# Substitutions in a minibinder against the protease Prp

The starting design is a 73-residue minibinder whose three helices rest against a mostly helical surface of the ribosomal processing cysteine protease Prp from Carnobacteriaceae.

Target sequence: MIIAKFIENSKGLIYSFEITGHAGYAEAGEDIVCAAVSVLAIETVNSIDKMADHQMFVEEADNDGGYLFAQIKPNLSENQAQVTQILLKHLYLSLQDVATTYPDYVTIETI

Starting design: SPFLFFLIFYAGDAEAIREFLKKTERSYKRLGNYLIENGDSEFIRKVGDRIIEHAEEQVKEMIEQVDEAAKEQ

A model of the two together, with the target as the first chain:
């Protein structure tokens, strides 16, 4: 099962997200659910880099791939923060759609 | 990340991943159009345009890579 956690600050803004586990829908390299989650996470980080000029802090496992963590950087301008939140919210909603389609394989949590 | 890029180019059902990539593109386009129509500043409305252009570019590149990987099977 994939668990996607969205960590919010005291103002209810998304501060970081963590994606752990494997869907187990199919074998590695053939798992469309794992592929879908990975594409959405990567494209979100890339889009924030390009649209908000904001390179999030990213940490991931090197060997088995069951871990991705991304966190906003401090000292964002108002415009950078606004665009970053729009794109992070889009990731949250997009992953909810995946979890609705594959409810036994993906769970979304807000912390 | 090399692992996350590797997942995009998996040897599985290329049609399924193509369909997902097109769905993702449509989702970004809906977001972009929403910002163009409803953004409360010129900055945000211009971000909407950039989101659409970026999504079109990225999905095109990813589909090309998926199709190339499928040929090597």
């Amino acid at each position: 099962m994939i668990i996607a956690k969205f960590i919010e600050n005291s103002k209810g803004l998304i501060y970081s997200f963590e994606i752990t586990g494997h869907a187990g829908y199919a074998e590695a390299g053939e798992d469309i659910v794992c592929a879908a989650v990975s594409v959405l996470a990567i494209e979100t980080v890339n889009s924030i880099d390009k649209m908000a000029d904001h390179q999030m802090f990213v940490e991931e496992a090197d060997n088995d791939g069951g871990y991705l963590f991304a966190q906003i950087k401090p000292n964002l301008s108002e415009n950078q923060a606004q665009v970053t939140q729009i794109l992070l919210k889009h990731l949250y909603l997009s992953l909810q759609d995946v979890a609705t389609t594959y409810p036994d394989y993906v769970t979304i949590e807000t912390i | 990340s090399p692992f996350l890029f590797f997942l995009i180019f998996y040897a599985g059902d290329a049609e399924a991943i193509r369909e997902f990539l097109k769905k993702t593109e449509r989702s970004y386009k809906r977001l972009g159009n929403y910002l163009i129509e409803n953004g409360d500043s010129e900055f945000i409305r211009k971000v909407g345009d950039r989101i659409i252009e970026h999504a079109e570019e990225q999905v095109k590149e990813m589909i090309e890579q998926v199709d190339e990987a499928a040929k090597e099977q």

Binder helix 1 lies against target Ser38, Val39 and Ile42. Helix 2 runs from target Ile32 to Ile86 and His90, while helix 3 covers target Glu43, Lys50, Met51, Gln82 and Val83. All structures and outcomes here are computed predictions, not measurements. Each round starts from the parent sequence, the best design so far.

## Round 1: asparagine in place of Tyr10

Binder Tyr10, in a loop, grazes target Gly29 and Glu30. Is the variant predicted to retain less affinity than the parent sequence?

Result: No, it retains about the same and is set aside. Asparagine grazes the same residues, suggesting the ring contributes little.

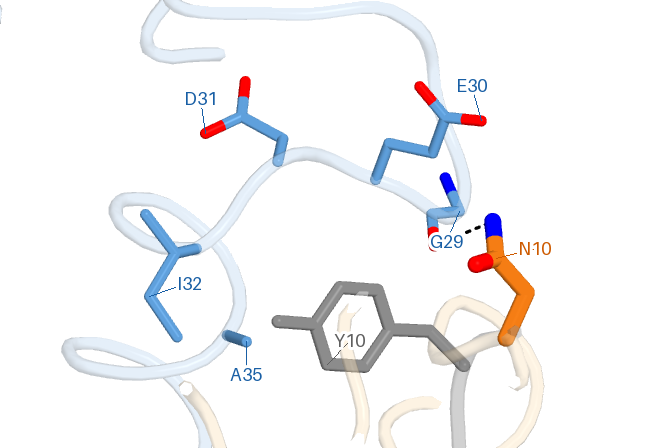
Asparagine (orange) in place of Tyr10 (gray), with target Gly29, Glu30 and Ile32 (blue). Dashes in these pictures mark polar contacts in a single prediction; the text goes by what most predictions agree on, which may be fewer bonds.

## Round 2: leucine in place of Ala16

Binder Ala16, on helix 2, just reaches target Ile32. Could this substitution boost predicted binding?

Result: No, it likely reduces it greatly. Leucine does settle against target Ile32, so the contacts leave the loss unexplained.

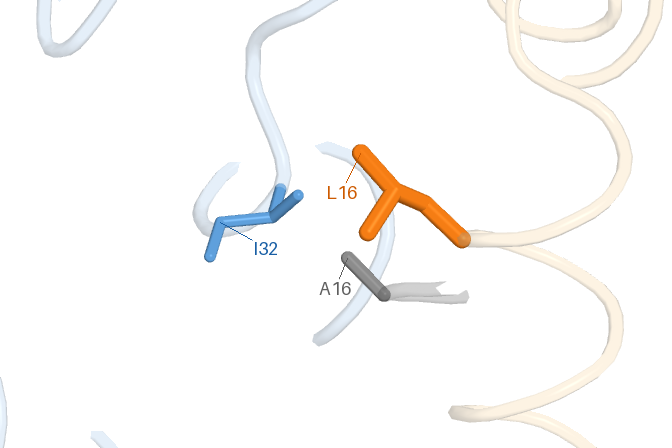
Leucine in place of Ala16, with target Ile32.

## Round 3: arginine in place of Tyr10

Binder Tyr10 skims target Gly29 and Glu30. True or false: arginine would cost some binding.

Result: False; predicted binding is retained, and the parent sequence stands. Arginine brushes only target Gly29, while binder Ala16 gains contact with target Ile32. The position seems peripheral enough to tolerate charge.

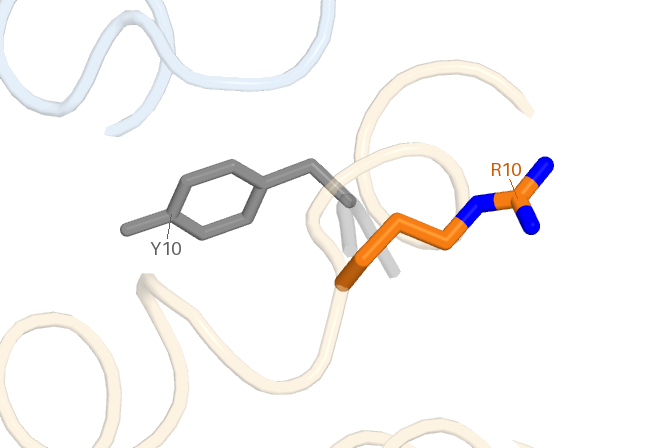
Arginine in place of Tyr10, with the old binder overlaid on the new pose.

## Round 4: threonine in place of Ile44

Binder Ile44, on helix 3, rests against target Gln82. Does threonine strengthen or weaken the modelled complex?

Result: It weakens it sharply. Threonine hardly reaches target Gln82, although binder Met62 gains target Val39. The smaller, more polar side chain probably covers this patch poorly.

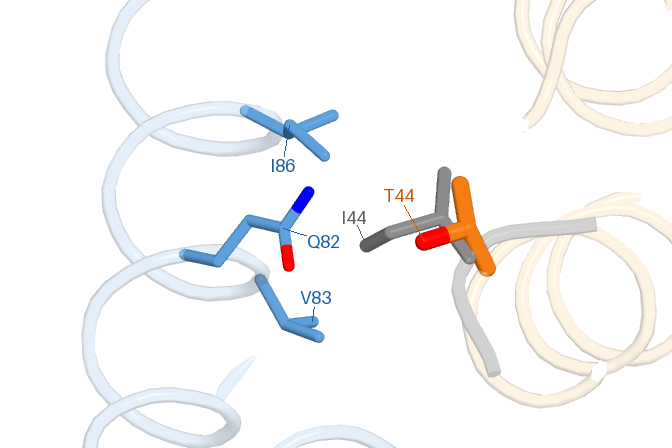
Threonine in place of Ile44, with target Gln82, Val83 and Ile86.

## Round 5: alanine in place of Gly12

Binder Gly12, in a loop, has no lasting target contact. How does alanine affect predicted binding strength?

Result: It is essentially unaffected, and glycine stays. The added methyl group meets target Glu30, apparently to little benefit.

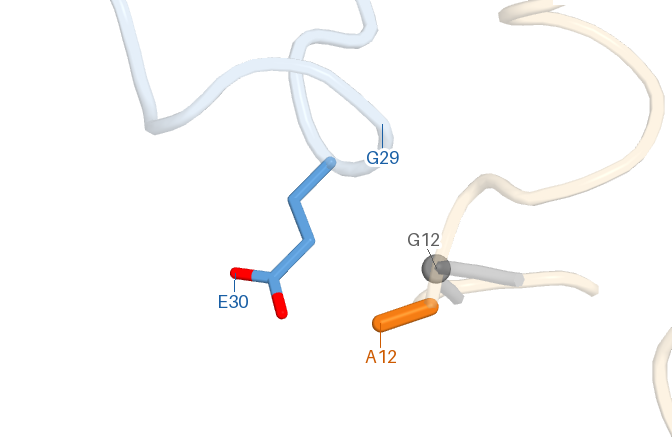
Alanine in place of Gly12, with target Gly29 and Glu30.

## Round 6: alanine in place of Ile51

Binder Ile51, on helix 3, sits against target Met51 and Leu87. What consequence does alanine have for binding?

Result: Predicted binding becomes much weaker. Alanine keeps only target Met51, and the binder shifts, making new contacts through helix 1. Hydrophobic bulk here probably helps seat helix 3.

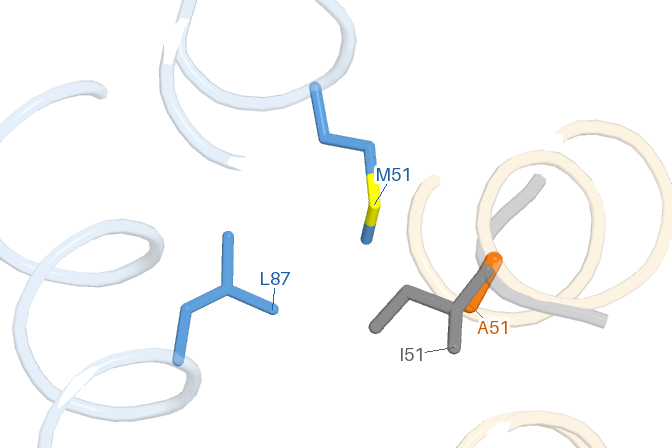
Alanine in place of Ile51, with target Met51 and Leu87.

## Round 7: tyrosine in place of Ser27

Binder Ser27, on helix 2, hydrogen-bonds to target His90. Does the variant retain less predicted affinity than the parent sequence?

Result: Yes, far less. Tyrosine bonds to target Asp97 instead, and the pose moves. The ring may be too large for serine's space.

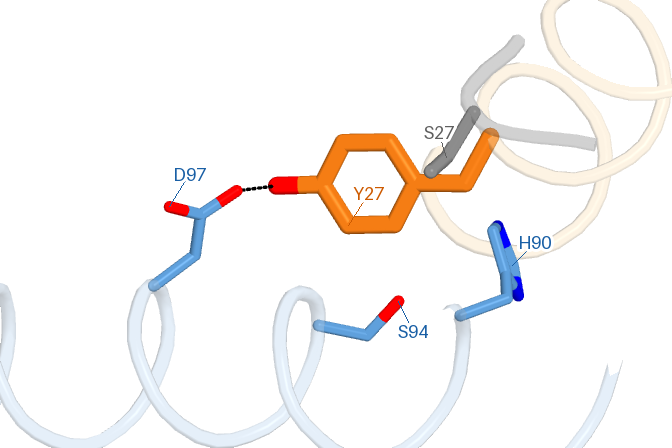
Tyrosine in place of Ser27, with target His90, Ser94 and Asp97.

## Round 8: glutamine in place of Tyr10

Binder Tyr10 lightly touches target Gly29 and Glu30. Could glutamine boost binding?

Result: No, binding is expected to stay level, and tyrosine remains. Glutamine contacts target Gly29 and forms a backbone-to-backbone hydrogen bond with it, which seems to add little.

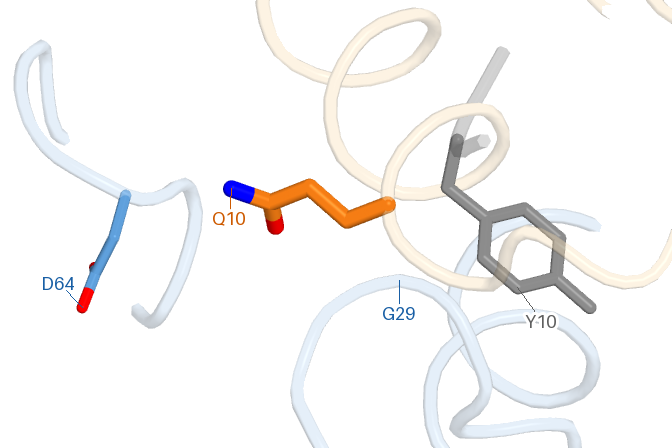
Glutamine in place of Tyr10, old binder overlaid on the new pose, with target Gly29 and Asp64.

## Round 9: phenylalanine in place of His54

Binder His54, on helix 3, lies against target Ser47, Lys50 and Met51. True or false: phenylalanine would cost some binding.

Result: False; predicted binding improves, and this becomes the parent sequence. Phenylalanine keeps those contacts and adds target Asn46. A nonpolar ring plausibly suits the methionine and the lysine's hydrocarbon stem better. Elsewhere, binder Gly12, Ala16 and Phe20 gain contacts, while binder Gln58 loses its packing against target Glu43.

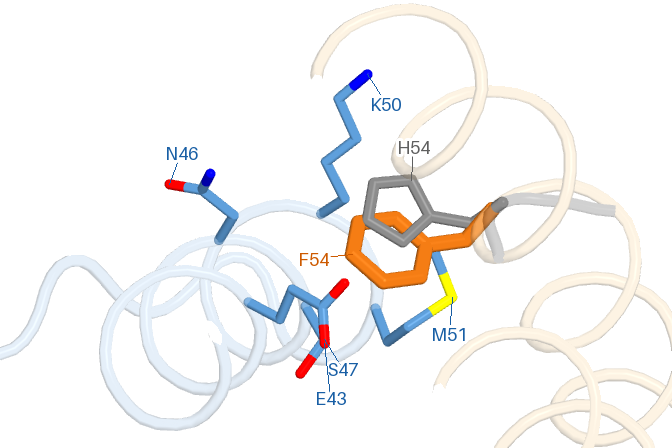
Phenylalanine in place of His54, with target Asn46, Ser47, Lys50 and Met51.

## Round 10: phenylalanine in place of Tyr28

Binder Tyr28, on helix 2, contacts target Glu43 and His90. Does removing its hydroxyl strengthen or weaken the modelled complex?

Result: It weakens it. The ring keeps both partners, but target Glu43 loses a hydrogen bond from binder Thr24 and exchanges packing with binder Met62 for Gln58. The cost may therefore be indirect.

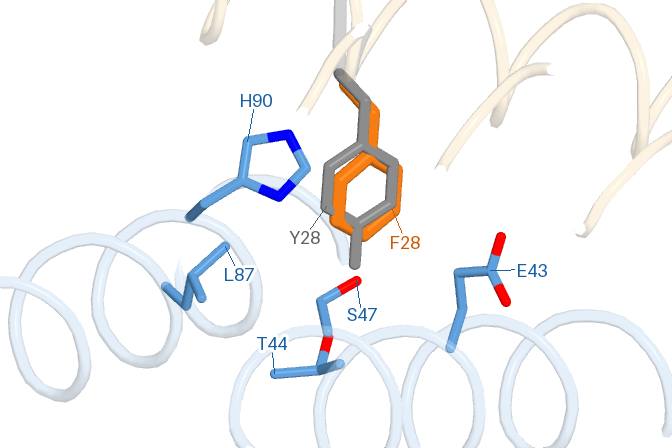
Phenylalanine in place of Tyr28, with target Glu43 and His90.

## Round 11: threonine in place of Ile17

Binder Ile17, on helix 2, leans on target Ile32 and Ala35. What is threonine's impact on predicted binding strength?

Result: It decreases steeply. Threonine only grazes target Ile32, and binder Phe20, Leu21 and Thr24 also lose contacts. A larger hydrophobic side chain probably holds this end of the helix down.

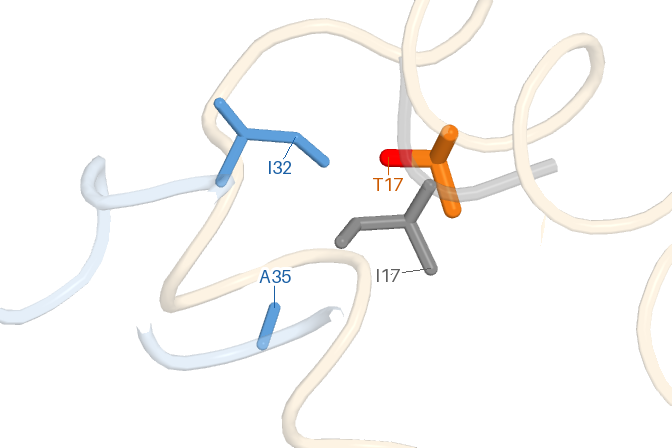
Threonine in place of Ile17, with target Ile32 and Ala35.

## Round 12: valine in place of Phe5, glutamine in place of Ile8, methionine in place of Ala16 and Phe20

Binder Phe5 touches target Gly65, and binder Ile8 has no stable partner. Binder Ala16 meets target Ile32, while binder Phe20 spans target Ala36, Val39, Leu40 and Val98. What consequence do these substitutions have?

Result: Predicted binding becomes much weaker. Binder Val5 and Gln8 make no lasting contact. Binder Met16 meets target Glu30 and Ile32, and binder Met20 meets target Ile32 and Ala36. Lost packing by binder Ile17 and Leu35 may matter, but no single substitution can be blamed.

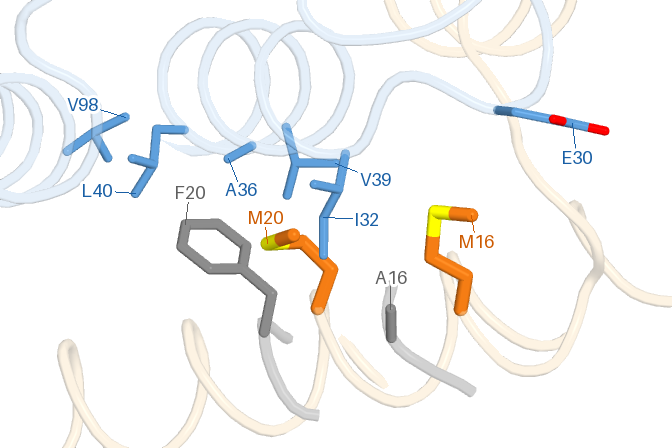
Methionine in place of Phe20 and Ala16, with target Glu30, Ile32, Ala36 and Val39.

## Round 13: threonine in place of Gly12, tyrosine in place of Ile17, histidine in place of Thr24, leucine in place of Ile51

Binder Gly12 and Thr24 hydrogen-bond to target Gly29 and Glu43, respectively. Binder Ile17 touches target Ile32 and Ala35, and binder Ile51 touches target Met51. Does the variant retain less predicted affinity?

Result: No, about the same, so the parent sequence stands. Threonine merely brushes target Glu30, and histidine contacts target Leu40 and Glu43 without the hydrogen bond. Tyrosine adds target Val39, and leucine adds target Leu87. Gains and losses may cancel.

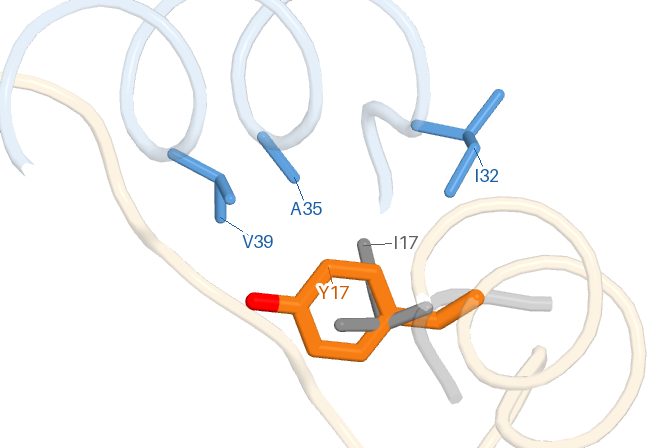
Tyrosine in place of Ile17, with target Ile32, Ala35 and Val39.

## Round 14: asparagine in place of Tyr10

In the current parent sequence, Tyr10 skims only target Gly29. Could asparagine boost binding here?

Result: No, predicted binding stays level, and tyrosine is kept. Asparagine grazes target Glu30, binder Leu7 gains target Ala35, and binder Gly12 loses its backbone hydrogen bond. The loop again appears tolerant.

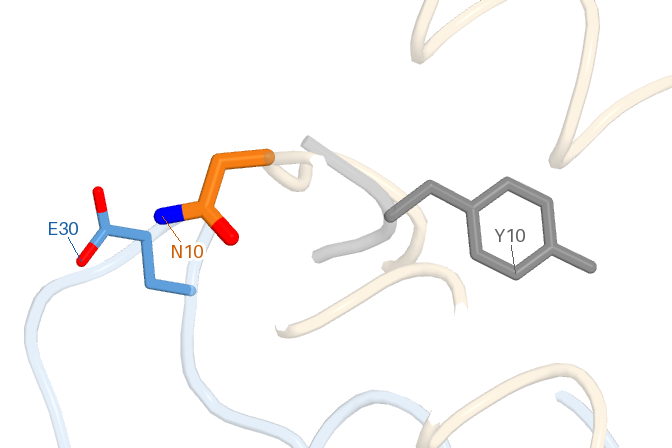
Asparagine in place of Tyr10, old binder overlaid on the new pose, with target Glu30.

## Round 15: valine in place of Phe20, phenylalanine in place of Tyr28, methionine in place of Leu35, aspartate in place of Arg50

Binder Phe20 covers target Ala36, Val39, Leu40 and Val98, and binder Tyr28 meets target Glu43 and His90. Binder Leu35 touches target Ile86. Binder Arg50 contacts target Met51 and hydrogen-bonds to target Lys50's backbone. True or false: these substitutions would cost some binding.

Result: False; predicted binding improves, and all four carry forward. Phenylalanine adds target Thr44 and Leu87, and valine sits against target Ile32 and Ala36. Methionine keeps target Ile86, while aspartate keeps only target Met51. Phenylalanine alone is unfavorable in round 10, so the accompanying changes may let its ring settle differently, though none can be credited individually.

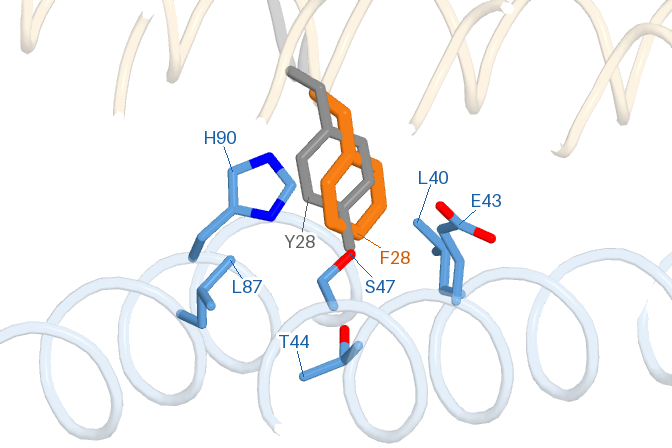
Phenylalanine in place of Tyr28, with target Glu43, Thr44, Leu87 and His90.

## Round 16: threonine in place of Phe28

Binder Phe28 nestles among target Glu43, Thr44, Leu87 and His90. Does threonine strengthen or weaken the modelled complex?

Result: It weakens it severely. Threonine only brushes target Glu43 and His90, and binder Ser27 loses a hydrogen bond to target Ser94. Threonine is probably too small to fill the ring's space.

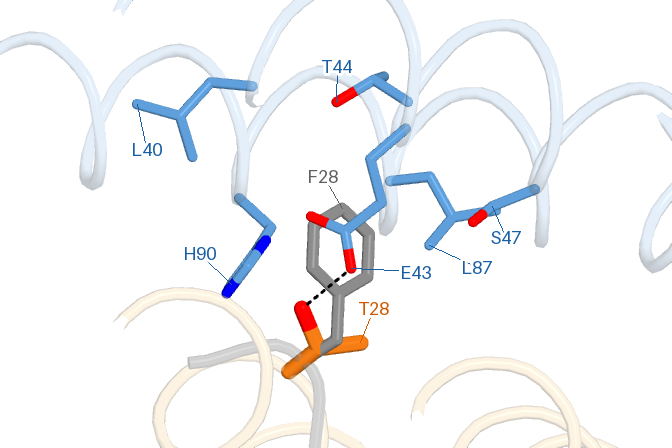
Threonine in place of Phe28, with target Glu43, Thr44, Leu87 and His90.

## The final design

The round 15 variant is best overall, with a confidently modelled interface and far better predicted binding than the start. It carries Val20, Phe28, Met35, Asp50 and Phe54.

Final sequence: SPFLFFLIFYAGDAEAIREVLKKTERSFKRLGNYMIENGDSEFIRKVGDDIIEFAEEQVKEMIEQVDEAAKEQ

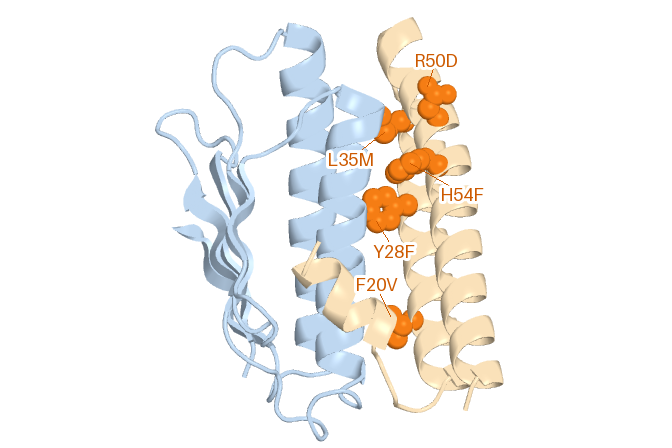
The final complex, with the target pale blue, the binder pale orange and side chains that differ from the start as orange spheres.

## What this target wants

The predictions favor hydrophobic packing along binder helices 2 and 3. That means phenylalanine at 54 and a bulky aliphatic residue at 51 against target Met51, isoleucine at 44 against target Gln82, and a large side chain at 17 against target Ile32. Binder position 28 favors an aromatic ring beside target His90, with phenylalanine preferred only alongside the other round 15 substitutions.

Small residues fare better at binder positions 16 and 27, where alanine and a hydrogen-bonding serine are retained, while loop positions 10 and 12 tolerate the substitutions tried. The predictions argue against enlarging 16 or 27, shrinking 51 to alanine, or placing threonine at 17, 28 or 44.